Interviewer: The target is an HTH merR-type domain-containing protein from Lactobacillaceae, possibly just one domain of it: MAYSIGQVAEKTGLSSYTLRYYDKEGLMPFVHRGNGGRREFTENDMDFVDLISCLKETGMSLKEIRDFVKYVNGRQYYFGRTISYV

The starting antibody Fv, numbered sequentially along its heavy (HC) and light (LC) chains, is: VH: QVQLVQSGAEVKKPGASVKVSCKASGYTFTRYDIHWVRQAPGQGLEWMGTIDTEDGKANYAQKFQGRVSMTRDTSTSTVYMELSSLRYEDTAVYYCARDEGDDDSGDDPDFGDGFGYWGQGTLVTVSS VL: QSVLTQPASVSGSPGQSITISCTGTSSVNIEDVEVSWYQQHPGKAPKLMIYENNKRPSGVSSRFSGSKSGNTASLTISGLQAEDEADYYCFSILDPDRNVFGGGTKLTVL

Designer: Every structure and binding effect here is computed, not measured.

Interviewer: The first round combines HC D107E, LC V35F and LC D95I. Is binding increased, decreased or unchanged?

Designer: Decreased, by prediction, so the parent stays. LC D95 forms a salt bridge with target K56, which isoleucine cannot do; the other two positions have no steady contact. The variant has no reliable pose, and no single swap can be blamed.

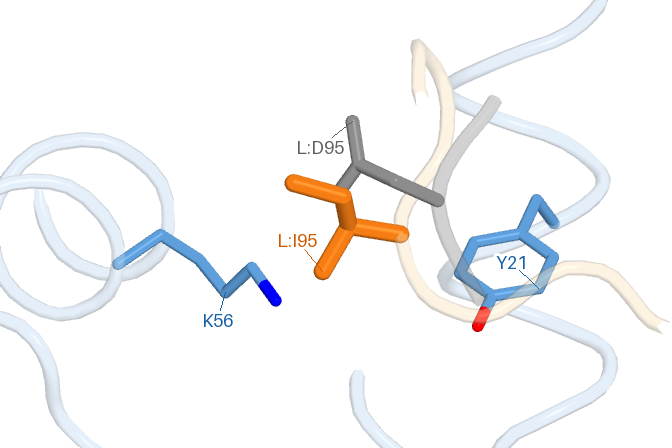
LC D95I near target Y21 and K56, with the old side chain gray, the new orange and target residues blue. Only one of the repeated predictions is pictured each time, with dashes for its possible hydrogen bonds; some don't hold up in repeat predictions, and the text doesn't count them.

Interviewer: What does LC V33R do?

Designer: A predicted decline. The valine only grazes target Y21, E25 and L62. Arginine might pair with E25, but no dependable pose emerges; perhaps it is too bulky here.

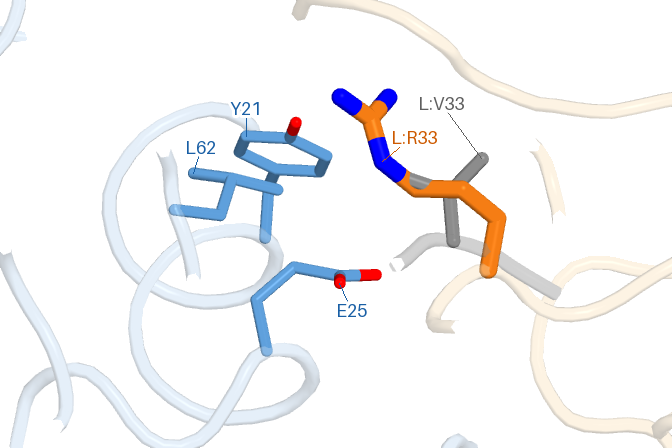
LC V33R with target Y21, E25 and L62.

Interviewer: HC D108E: gain, loss or neutral?

Designer: Neutral in the model. Neither acid holds a steady target contact from this CDR-H3 position. HC D113 now rests against target K24, but the parent stays.

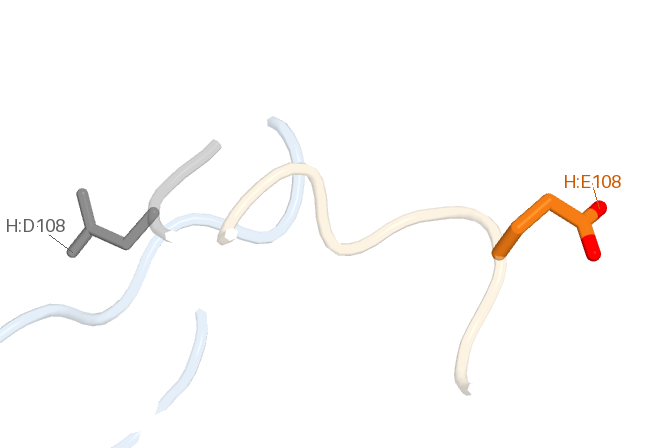
HC D108E, with the old binder overlaid on the new pose and no target residue close enough to draw.

Interviewer: Is LC N99Q better, worse or a tie?

Designer: Better, as predicted, and it becomes the parent. Both amides hydrogen-bond to target Y17. The longer one may let the heavy chain settle closer: HC D33 now packs against Y17, while HC D52 and D55 bond to the target backbone at Y17 and S16, respectively.

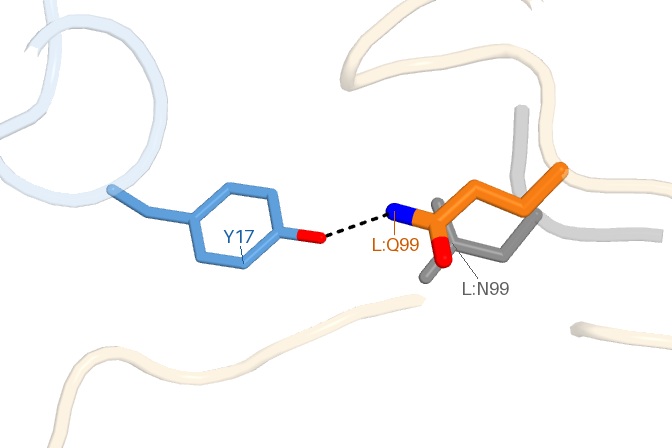
LC N99Q with target Y17.

Interviewer: Should HC E100Y be avoided?

Designer: No, it greatly boosts predicted binding and is carried forward. Neither residue steadily touches the target, but HC N59 gains a hydrogen bond to target T18, and HC D107 a salt bridge to target R38. Tyrosine may help shape CDR-H3 indirectly.

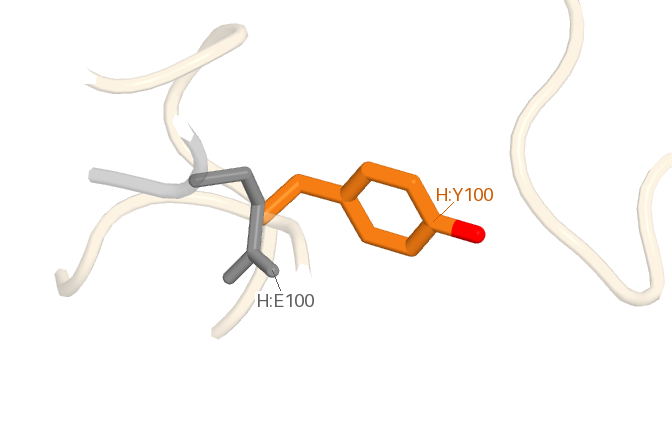
HC E100Y, with no target residue close enough to draw.

Interviewer: How would you classify binding with HC F111W?

Designer: Decreased in the prediction. Both rings lie against target Y17, R20, Y21 and K24, so the contacts don't explain it. The larger indole may fit less comfortably.

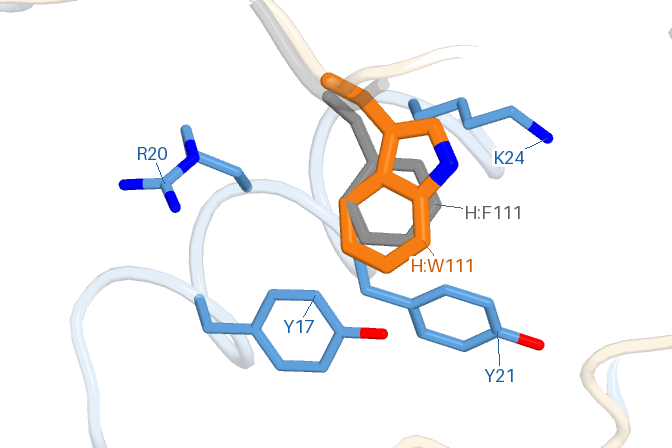
HC F111W with target Y17, R20, Y21 and K24.

Interviewer: And the consequence of HC D107K?

Designer: Essentially none is predicted. Lysine gives up the salt bridge to target R38 and leans on G37. HC D108 gains a backbone bond to that glycine, while HC N59 loses its bond to target T18. These may offset each other; the parent stays.

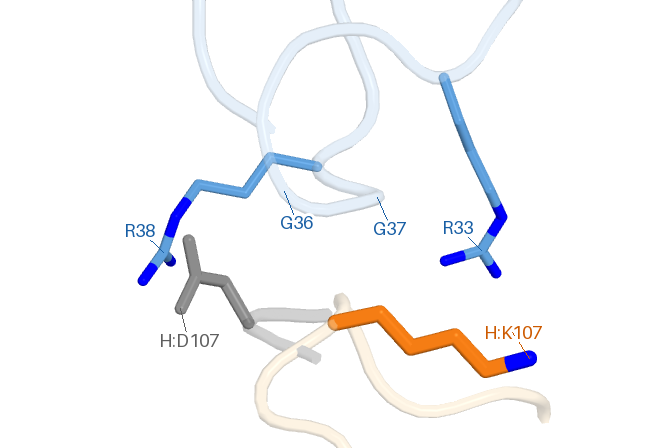
HC D107K with target R33, G36, G37 and R38.

Interviewer: What label does HC K57Q get?

Designer: Neutral, computationally. Glutamine keeps the packing on target S15 but drops lysine's hydrogen bonds to the backbone of A9 and L14, which therefore seem dispensable.

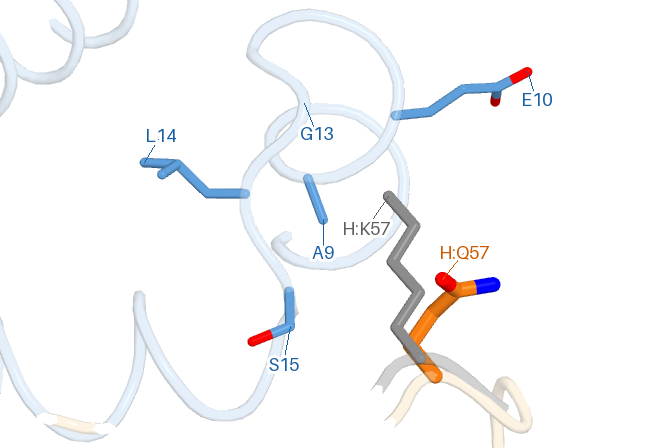
HC K57Q with target A9, E10, G13, L14 and S15.

Interviewer: How do HC D52K, D55N and S105D together compare with the parent?

Designer: Far worse in the prediction, with no trustworthy pose. In the parent, HC D52 pairs with target R20 and bonds to Y17's backbone, HC D55 bonds to target S16, and HC S105 skims target R33 and G37. Lysine facing R20 could be repelled, but that swap isn't isolated.

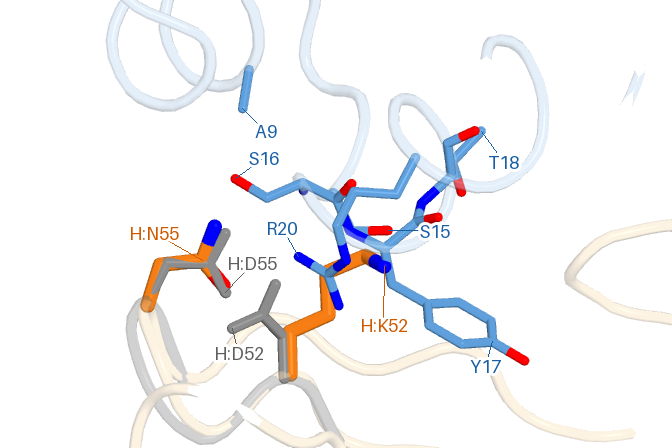
HC D52K and D55N, overlaid on the earlier design's pose, with target A9, S15, S16, Y17, T18 and R20.

Interviewer: Is the combination of HC D33A, HC G112R and LC E52D one to avoid?

Designer: No, predicted binding improves, making this the parent. HC A33 still packs against target Y17, LC D52 keeps the salt bridge to target K24, and HC R112 has no steady contact. Target R20 loses its bridges to HC 33 and 52, but gains one to HC D108 and a bond to HC P109's backbone. That shift toward CDR-H3 may help, despite HC D110 nearing the like-charged target D23. The swaps share the credit.

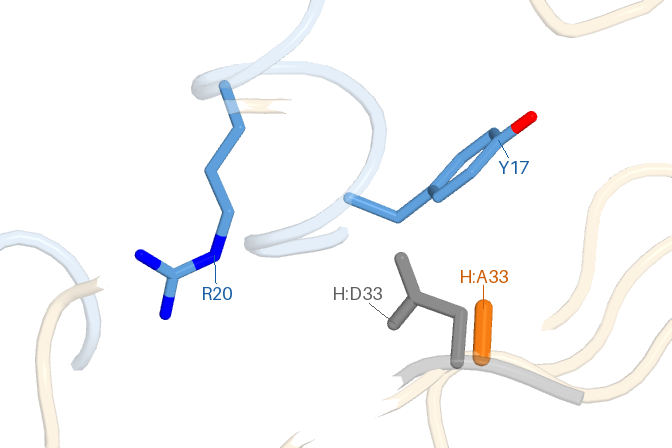
HC D33A with target Y17 and R20.

Interviewer: Does LC P96R raise binding, lower it or leave it unchanged?

Designer: It lowers predicted binding. Proline nestles against target T18, Y21 and Y22. Arginine loses Y22, and LC I93 loses its backbone bond to Y21. The compact ring probably suits this aromatic patch and steadies CDR-L3.

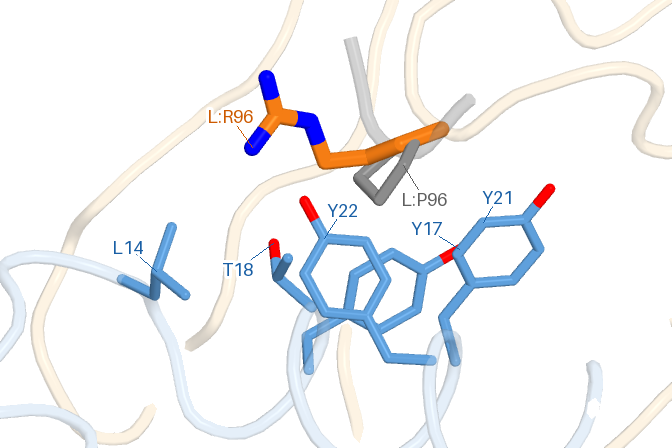
LC P96R with target L14, Y17, T18, Y21 and Y22.

Interviewer: Briefly, what is the effect of HC E54Q?

Designer: None to speak of in the model. The parent's salt bridge to target R20 becomes a hydrogen bond, and HC D55 adds a bond to target S16. The charge appears optional.

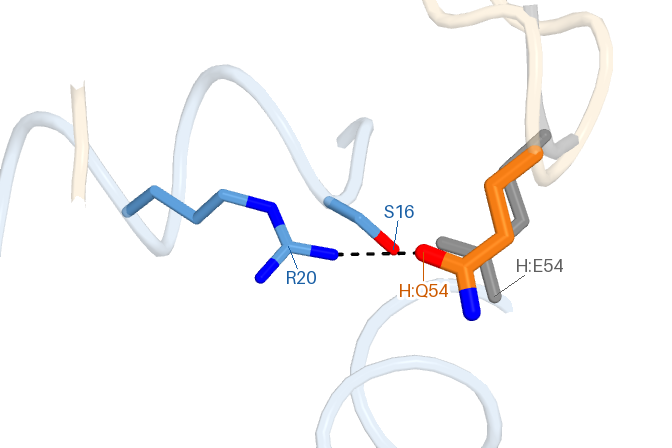
HC E54Q with target S16 and R20.

Interviewer: Is HC T53L a gain, a loss or neutral?

Designer: Predicted neutral. Neither side chain holds a target contact. Nearby, HC D55 gains a bond to target S16 as HC D52 loses one to its backbone. The parent stays.

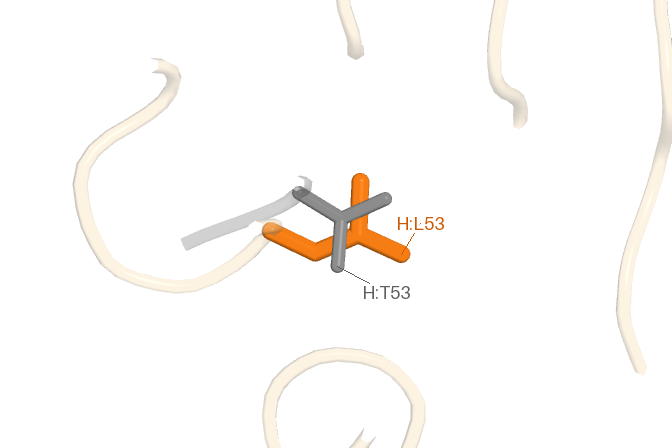
HC T53L, with no target residue close enough to draw.

Interviewer: HC T50R with LC V33L and D95G: better, worse or a tie?

Designer: Far worse, by computation. Arginine keeps threonine's packing on target Y17 and adds a bond to S15, but HC D52 and D55 lose their bonds to target S16's backbone, perhaps through crowding. Leucine, like valine, only brushes the target, and glycine forfeits the bridge to target K56. Their shares can't be separated.

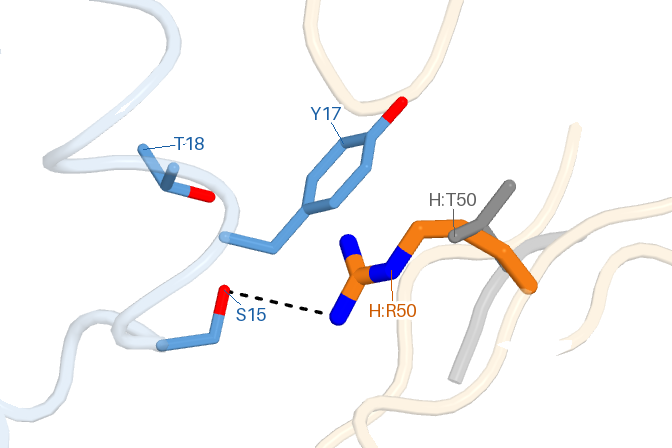
HC T50R with target S15, Y17 and T18.

Interviewer: Should a design steer clear of HC E54L?

Designer: Not necessarily; it's predicted neutral, and the parent stays. Leucine gives up the bridge and just grazes target S16 and R20. As with glutamine, little is lost, possibly because HC D108 also pairs with R20.

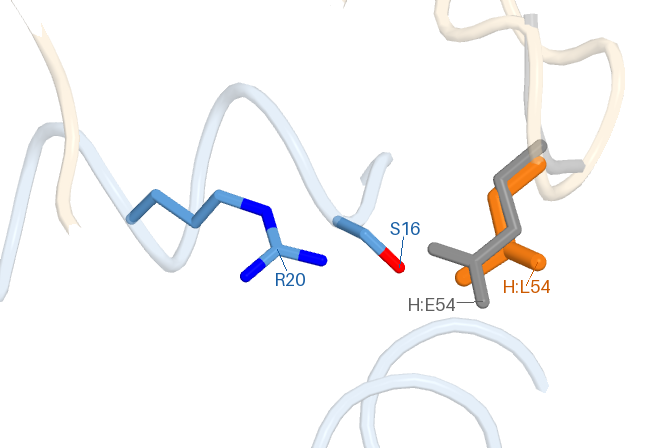
HC E54L with target S16 and R20.

Interviewer: Does binding rise, fall or hold with HC D55E?

Designer: It holds, in the prediction. Glutamate keeps aspartate's bond to target S16's backbone and adds another bond and packing on that serine, to no clear benefit.

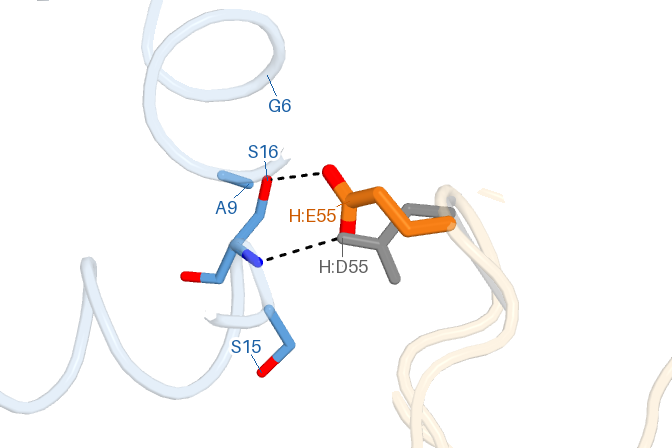
HC D55E with target G6, A9, S15 and S16.

Interviewer: Sum up HC T50I, HC D108M and LC P96N together.

Designer: A steep predicted decline, with no credible pose. In the parent, HC T50 packs against target Y17, LC P96 against target T18, Y21 and Y22, and HC D108 now bridges target R20 and R39. Methionine cannot form those bridges, a plausible cost, though the other swaps may matter too.

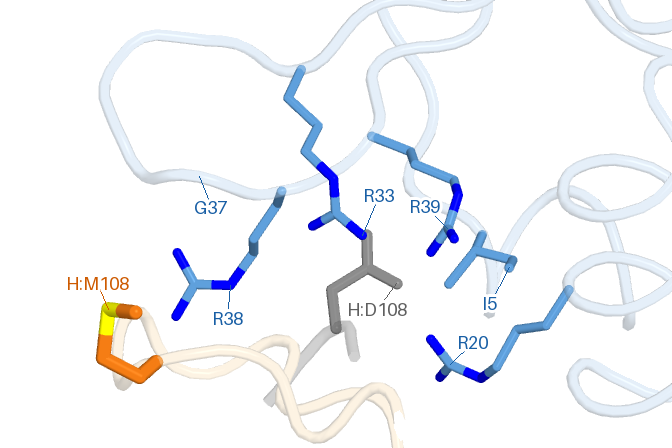
HC D108M, overlaid on the earlier design's pose, with target I5, R20, R33, G37, R38 and R39.

Interviewer: How would you label HC D55Y?

Designer: Neutral, as modelled. Tyrosine trades the backbone bond for packing on target G6 and S16. HC D52 loses its hold on target Y17 but gains a bond to S16, so CDR-H2 seems able to adjust. The parent stays.

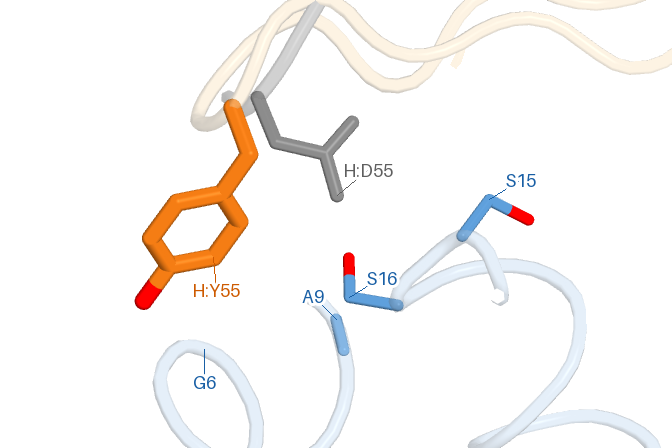
HC D55Y with target G6, A9, S15 and S16.

Interviewer: Which design comes out best overall?

Designer: The one carrying HC D33A, E100Y and G112R with LC E52D and N99Q. Its modelled interface is confident, and its predicted binding far exceeds the start's: VH: QVQLVQSGAEVKKPGASVKVSCKASGYTFTRYAIHWVRQAPGQGLEWMGTIDTEDGKANYAQKFQGRVSMTRDTSTSTVYMELSSLRYEDTAVYYCARDYGDDDSGDDPDFRDGFGYWGQGTLVTVSS VL: QSVLTQPASVSGSPGQSITISCTGTSSVNIEDVEVSWYQQHPGKAPKLMIYDNNKRPSGVSSRFSGSKSGNTASLTISGLQAEDEADYYCFSILDPDRQVFGGGTKLTVL

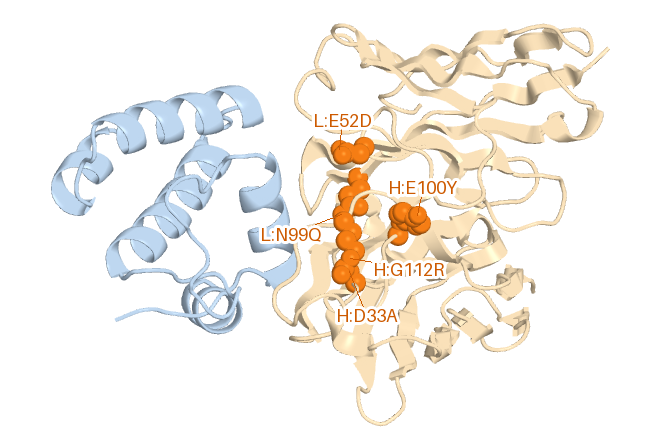
The final complex, with the target pale blue, the binder pale orange and side chains differing from the start as orange spheres.

Interviewer: So what does this target want from a binder?

Designer: The predictions favor a close fit around target Y17 and Y21: phenylalanine at HC 111, proline at LC 96 and glutamine at LC 99, alongside HC A33, H35 and T50 and LC I93. They also favor tyrosine at HC 100, apparently as indirect support.

Acids meet the target's basic residues: HC D108 and D110 engage the R20, R33 and R39 cluster, LC D52 pairs with K24, and LC D95 with K56, though none is individually shown to be essential. HC 53, 54, 55, 57 and 107 tolerate the replacements tried.

The predictions discourage tryptophan at HC 111 and arginine at LC 33 or 96. Changes at HC 50, HC 52 or LC 95, and removing the acid at HC 108, warrant caution, although these fare poorly only as parts of combinations.